User: The target is a toxin from a Rhodospirillaceae bacterium, possibly a single domain of it: MPKFSLSKQAKSDVLNIARYTLDQFGVKQARSYHNDMDECFMGLSENPKLGKCIDYIRKGYRQYNHKSHIIFYKIEEPGIFIIRVLHKSADVLLHL

The starting binder is a nanobody, numbered sequentially along its chain: EVQLVESGGGLVQAGGSLRLSCVASGIDDDDYFMAWYRQPPGNERDWVATIYGSIAFYADSVKGRFTVSRDNAKNTLYLQMNSLEPEDTATYYCWDFFNRIWGQGTLVTVSS

Predicted structure:
């Protein structure tokens, strides 16, 4: 069964996104975004090669665009390991 | 292995209170993203409340009556349910977002 897990930093990223979304857009939007993100993580775990290879930044890393954020992950059988979830405007080199 | 075990359910008269507990084992992380859901008889699971960090938020149907909290030292999530109504009758489940795991549920029956 495909699985995903999150690094400690990725968990913090998701919590910060949840806080921001709740503060800016309210409960319904925060729940919708959390559900969308969970579905996205599960979809990536089922088809791990959907994300673009970014070996030139970190060997073995992939990135996948999801709305305003970029999901950085590695393939780890039977699924993926999510390393960071960064806003698309963030400086990737400073945060990876 | 991560496990969630709910307890504290039971029979209570309308207007009464109950406090549910959800004990997490196999998790030793201060960062949590957890929720309570409930499944009324013959219906789908409905969202009740969510908590992460110091922030909690609630479905409109329970706002002002239910309070979610967490004791990190005990790895326990609580749901304090006040002013209970017959419509609150359901099996209550806790959910851990990061581990994508449900507990087995605890039944709450509110009599009129």
């Amino acid at each position: 069964m495909p699985k995903f897990s999150l690094s400690k930093q990725a968990k913090s990223d998701v919590l910060n996104i949840a806080r921001y979304t709740l503060d800016q857009f309210g409960v319904k939007q925060a729940r919708s975004y959390h559900n969308d993100m969970d579905e996205c993580f599960m979809g990536l775990s089922e088809n791990p090669k959907l994300g673009k290879c970014i070996d030139y930044i970190r060997k073995g890393y992939r990135q996948y665009n999801h709305k305003s954020h970029i999901i950085f992950y590695k393939i780890e059988e039977p699924g993926i390991f999510i390393i960071r979830v960064l806003h698309k405007s963030a400086d990737v080199l400073l945060h990876l | 292995e991560v496990q969630l075990v709910e307890s504290g359910g039971g029979l209570v008269q309308a207007g009464g209170s109950l406090r549910l507990s959800c004990v997490a084992s196999g998790i030793d992380d201060d960062d949590y993203f957890m929720a309570w859901y409930r499944q009324p008889p013959g219906n789908e699971r409905d969202w009740v409340a969510t908590i992460y960090g110091s922030i909690a938020f609630y479905a409109d149907s329970v706002k002002g009556r239910f309070t979610v909290s967490r004791d990190n030292a005990k790895n326990t999530l609580y749901l304090q349910m006040n002013s209970l109504e017959p419509e609150d009758t359901a099996t209550y489940y806790c959910w851990d977002f990061f581990n994508r795991i449900w507990g087995q549920g605890t039944l709450v029956t509110v009599s009129s």

Where is the site?

Reply: It is a mostly helical surface of the toxin, taking in Lys11, Val14, Leu15, Ala18, Arg19, Leu22, Val27, Arg31, His34, Asp38 and Met42, with Phe4 and Leu6 on a strand. The starting nanobody cannot be placed on it reliably. Every structure and binding effect here comes from computation, not measurement.

User: What does R100V, in CDR3, do in the first round?

Reply: It is predicted to bind worse. A long, charged side chain becomes short and nonpolar, but neither version docks convincingly, so contacts cannot explain the result. The starting sequence remains the working design.

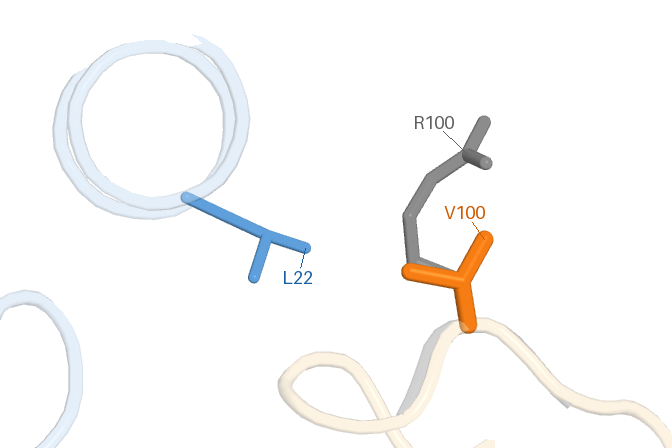
R100V near target Leu22, with the old binder overlaid on the new pose, the old side chain gray, the new one orange and target residues blue. These views use one predicted model apiece and draw its polar contacts as dashes; some don't hold up in repeat predictions, and the text doesn't count them.

User: And I55A, in CDR2?

Reply: This comes out far ahead in the prediction and becomes the working design. The nanobody now has a well-defined pose, with Ala55 just brushing the target's Arg19 and Leu22. Since alanine contributes so little contact, the likely benefit is the removal of bulk that kept the loop from settling.

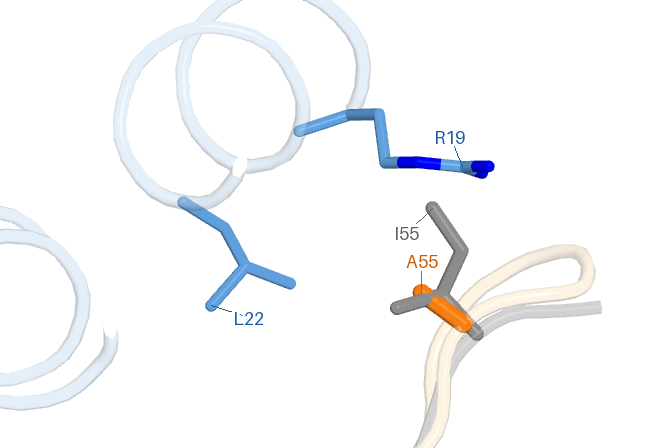
I55A beside target Arg19 and Leu22.

User: What about D31I, in CDR1?

Reply: The variant is expected to be a much weaker binder, so Asp31 stays. The aspartate lies against the target's Leu15, and with isoleucine the pose becomes uncertain. A hydrophobic residue might seem a natural partner for leucine, but this loop may need a small, polar one.

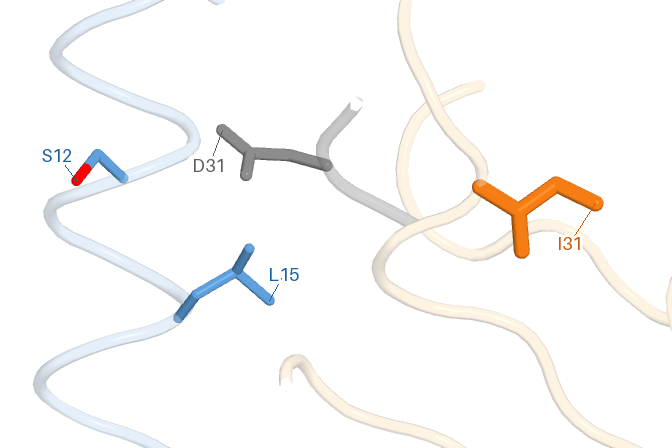
D31I overlaid on the earlier pose, near target Ser12 and Leu15.

User: How does F33W, also in CDR1, fare?

Reply: The predicted effect is negative, and the mutation is dropped. The binder's Phe33 rests against target Val14, Leu15 and His34. Tryptophan keeps these and reaches target Tyr33, while binder Phe57 gains contact with target Arg31. The added contacts do not explain the decline, though the larger ring may fit less comfortably.

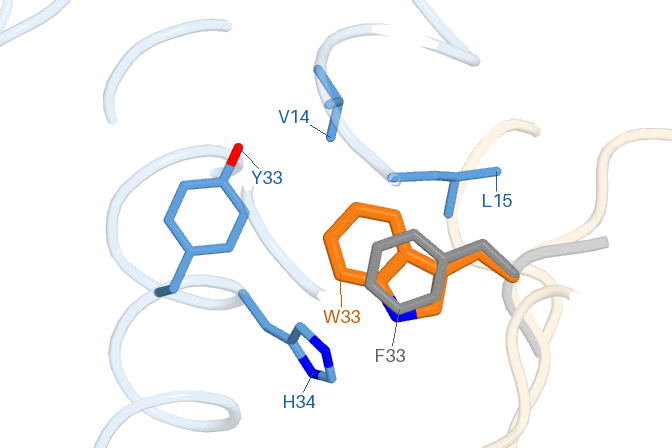
F33W among target Val14, Leu15, Tyr33 and His34.

User: What happens with S54D, in CDR2?

Reply: It is predicted to bind better and joins Ala55 in the working design. Ser54 hydrogen-bonds to the target's Arg19, whereas Asp54 only grazes it. Direct contact therefore does not account for the gain, but a negative charge near the arginine may attract it from a distance.

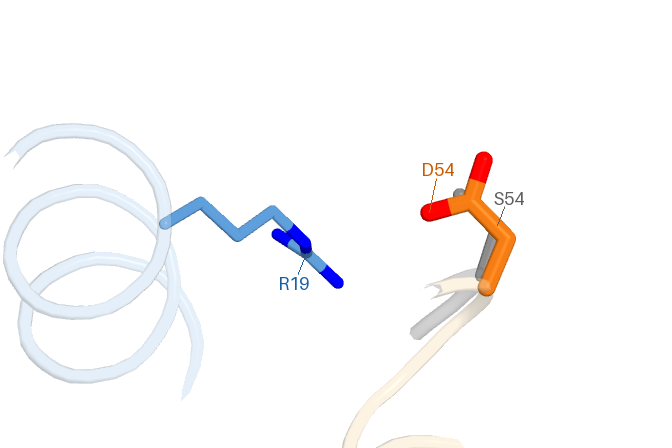
S54D beside target Arg19.

User: And F98W, in CDR3?

Reply: Predicted binding is about the same, and Phe98 is retained. Both rings sit against the target's Leu6, Lys11, Val14 and Leu15. With tryptophan, binder Asp31 loses touch with target Leu15, and binder Phe97 with target His34. The patch seems to accept a larger ring at some cost to its neighbors.

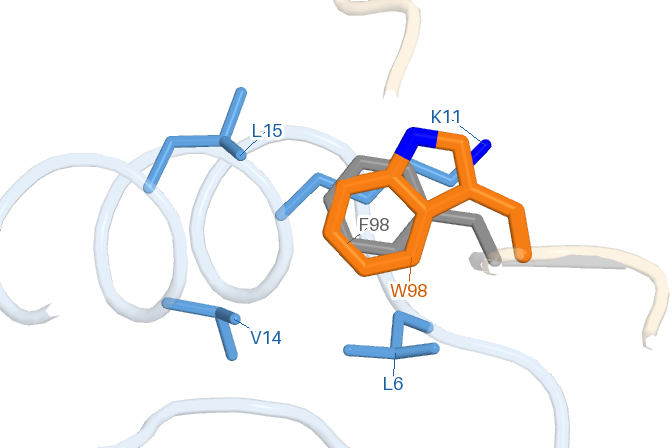
F98W against target Leu6, Lys11, Val14 and Leu15.

User: What does Y32T do in CDR1?

Reply: It falls far behind in the prediction and is discarded. Tyrosine and threonine both make only glancing contact with the target's Leu15, so the interface offers no explanation. The ring may instead support the binder's own loops.

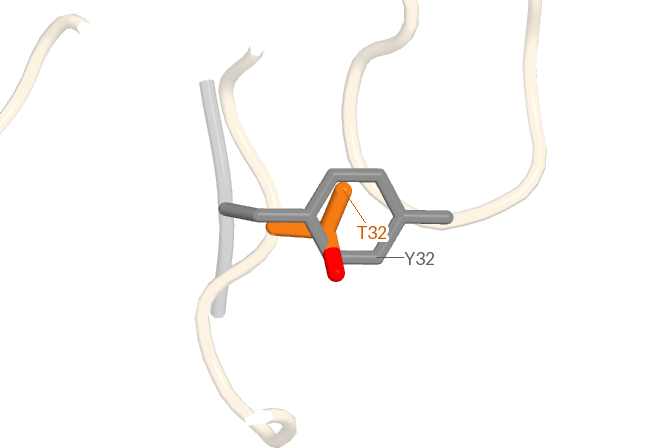
Y32T, with no target residue close enough to draw.

User: How about F98Y?

Reply: This is expected to be a far weaker binder, and Phe98 stays. The phenylalanine's fit against target Leu6, Lys11, Val14 and Leu15 gives way to an unreliable pose. Since tryptophan is tolerated, size alone is an unlikely cause. More plausibly, tyrosine pushes a hydroxyl into a largely nonpolar patch with no partner for it.

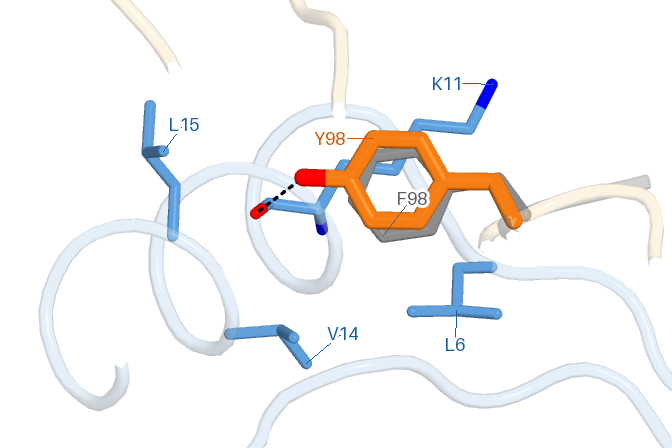
F98Y with target Leu6, Lys11, Val14 and Leu15.

User: And G53D, in CDR2?

Reply: The prediction is essentially level, so the working design keeps Gly53. Glycine hardly reaches the target's Arg19, while aspartate forms a salt bridge with it. That bridge may add little with binder Asp54 already nearby, or giving up glycine's flexibility may offset it.

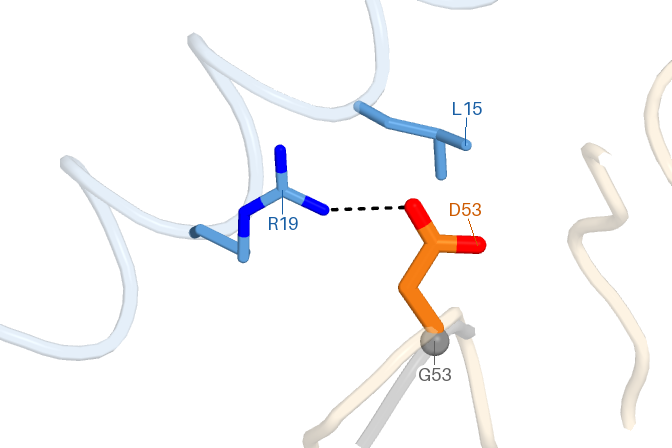
G53D near target Leu15 and Arg19.

User: What is the effect of Y52R, in the same loop?

Reply: It is strongly negative in the prediction, and the mutation is rejected. The binder's Tyr52 lies along target Leu15, Ala18 and Arg19 and hydrogen-bonds to the backbone of Ala18. With arginine, no dependable pose emerges. Losing the ring and bringing a positive charge near Arg19 could both contribute.

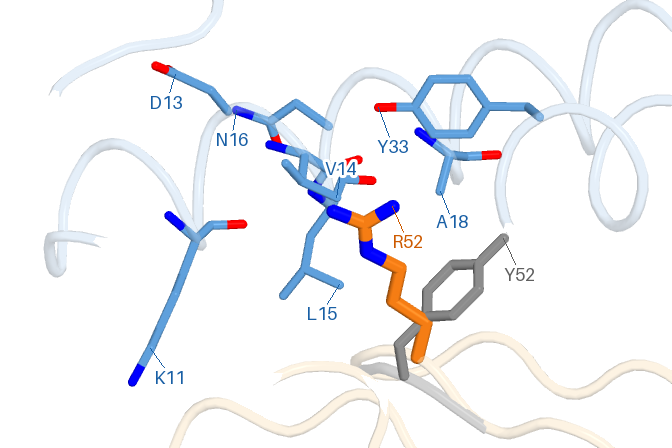
Y52R overlaid on the earlier pose, near target residues including Val14, Leu15 and Ala18.

User: And Y52L?

Reply: Leucine is predicted to bind much worse, so Tyr52 remains. It still meets the target's Leu15, Ala18 and Arg19, but cannot make the backbone hydrogen bond. Hydrophobic contact alone appears insufficient, which points to tyrosine's hydroxyl, its flat ring or both.

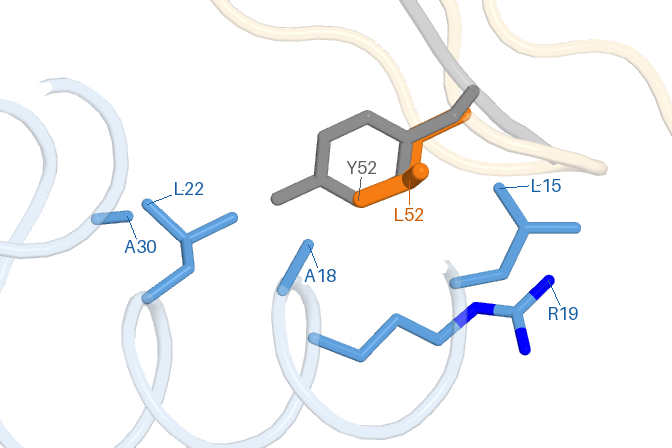
Y52L near target Leu15, Ala18, Arg19 and Leu22.

User: What does R100V do in the current working design?

Reply: It comes out far behind in the prediction and is set aside. This time the old contacts are visible: binder Arg100 stretches across target Phe4, Asp38 and Met42 and forms a salt bridge with Asp38. Valine has neither that reach nor that charge, and the nanobody's placement becomes doubtful.

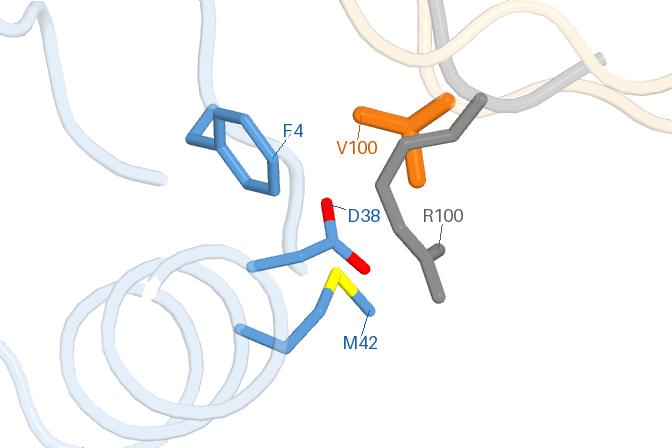
R100V with target Phe4, Asp38 and Met42.

User: How does D29E, in CDR1, turn out?

Reply: There is no real change in predicted binding, and Asp29 is kept. Either acid forms a salt bridge with the target's Lys11, whose flexible side chain can probably accommodate both lengths. Binder Tyr52 also gains a hydrogen bond to target His34, without evident benefit.

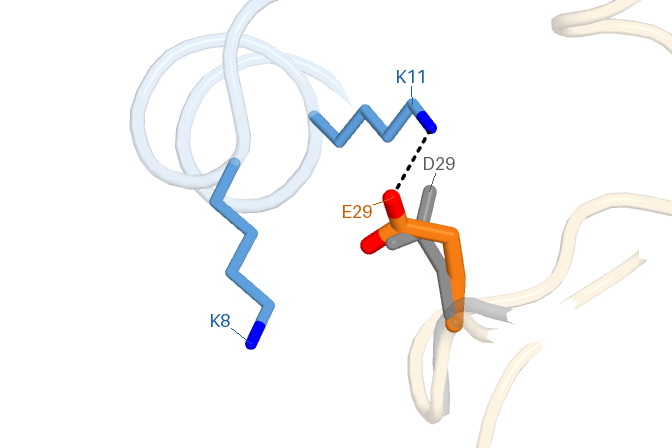
D29E near target Lys8 and Lys11.

User: What about F97M, in CDR3?

Reply: The variant is expected to be a much weaker binder and is not carried forward. Phe97 covers the target's His34 and Asp38, but methionine reaches only His34. Binder Tyr52 also loses its hydrogen bond to target Ala18, suggesting that the rigid ring helps seat the wider interface.

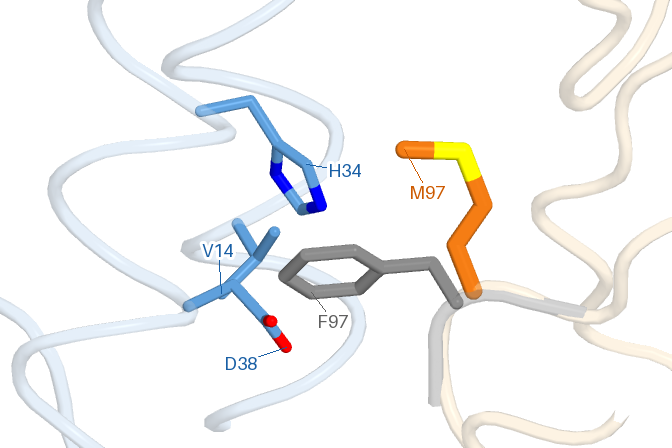
F97M near target Val14, His34 and Asp38.

User: And Y32M?

Reply: The predicted effect is sharply negative, so Tyr32 stays. Like tyrosine, methionine only skims the target's Leu15. However, binder Tyr52 loses both its contact with Leu15 and its hydrogen bond to Ala18. Together with the threonine result, this suggests that Tyr32 matters indirectly, perhaps by holding the loops in shape.

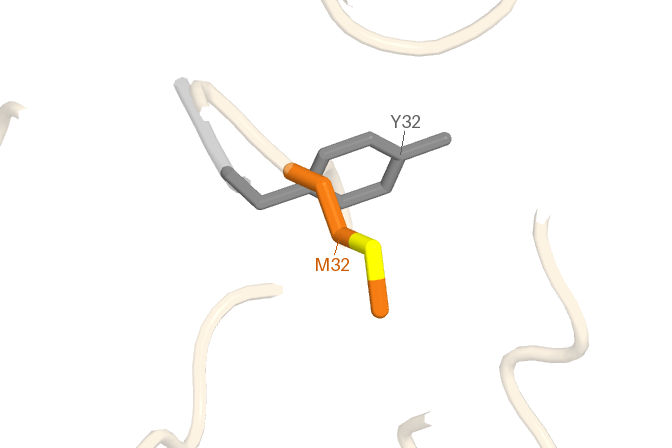
Y32M, with no target residue near enough to be shown.

User: What happens with Y52G?

Reply: It is predicted to bind far worse and is dropped. Tyrosine's packing and hydrogen bond shrink to a faint touch on the target's Leu15. Binder Asp31 also comes away from Leu15, and binder Phe97 from target Asp38. As with arginine and leucine, the replacement seems unable to supply tyrosine's combination of ring and hydroxyl.

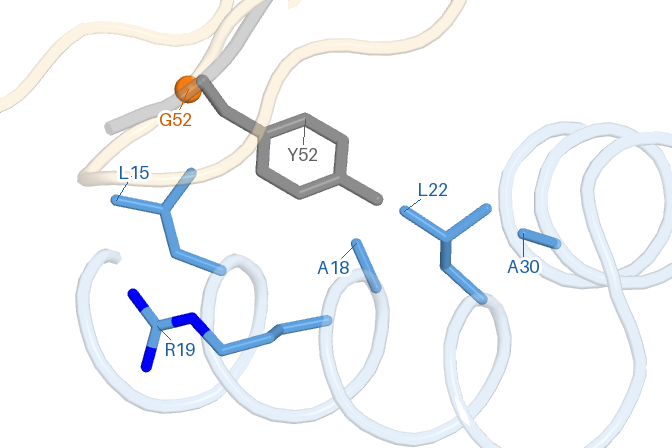
Y52G near target Leu15, Ala18, Arg19 and Leu22.

User: And R100I?

Reply: Isoleucine ends up far behind in the prediction, leaving the working design unchanged. Arginine's contacts with target Phe4 and Met42 and its salt bridge to Asp38 give way to an ill-defined pose. As with valine, a branched hydrophobic residue apparently cannot replace a long, positive one.

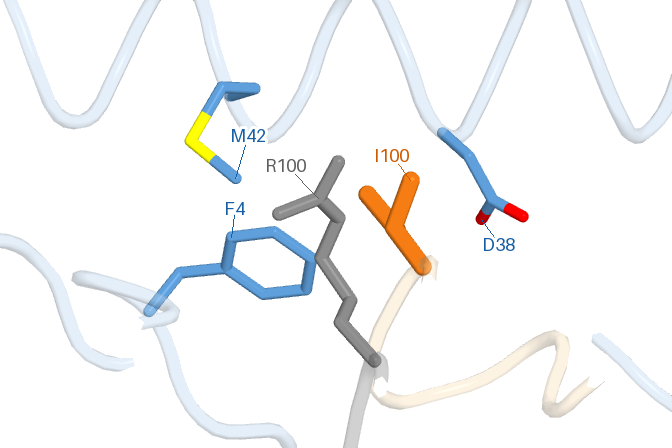
R100I with target Phe4, Asp38 and Met42.

User: Which design is best overall?

Reply: The one carrying S54D+I55A, which is predicted to bind far better than the start and has a confidently modelled interface: EVQLVESGGGLVQAGGSLRLSCVASGIDDDDYFMAWYRQPPGNERDWVATIYGDAAFYADSVKGRFTVSRDNAKNTLYLQMNSLEPEDTATYYCWDFFNRIWGQGTLVTVSS

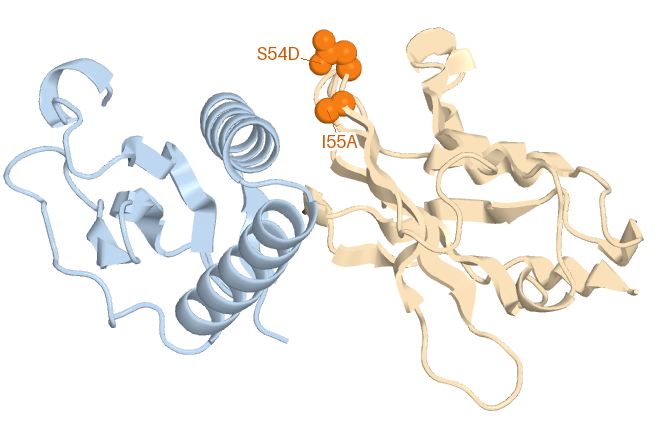
The whole final complex, with the target pale blue, the binder pale orange and the side chains that differ from the start as orange spheres.

User: So what does this target want from a binder?

Reply: The predictions favor aromatic residues along the toxin's helices. On the binder, that means Tyr52 against target Leu15, Ala18 and Arg19 with its backbone hydrogen bond, Phe33 against Leu15 and His34, and Phe97 against His34 and Asp38. Position 98 takes phenylalanine or tryptophan in the patch around target Leu6 and Val14. Binder Phe57 and framework Trp47 extend the interface over target Leu22, Val27 and Arg31, though neither is varied here.

They also favor complementary charges around those rings: binder Arg100 for target Asp38, either acid at binder position 29 for Lys11, and binder Asp54 near Arg19. Binder position 55 does better with small alanine than with isoleucine, and Asp31 and Tyr32 are best left in place.

In the binder, the predictions argue against a hydroxyl at 98, a larger ring at 33, branched hydrophobic residues at 31 or 100, and giving up the rings at 32, 52 or 97. An extra contact or salt bridge does not by itself improve predicted binding.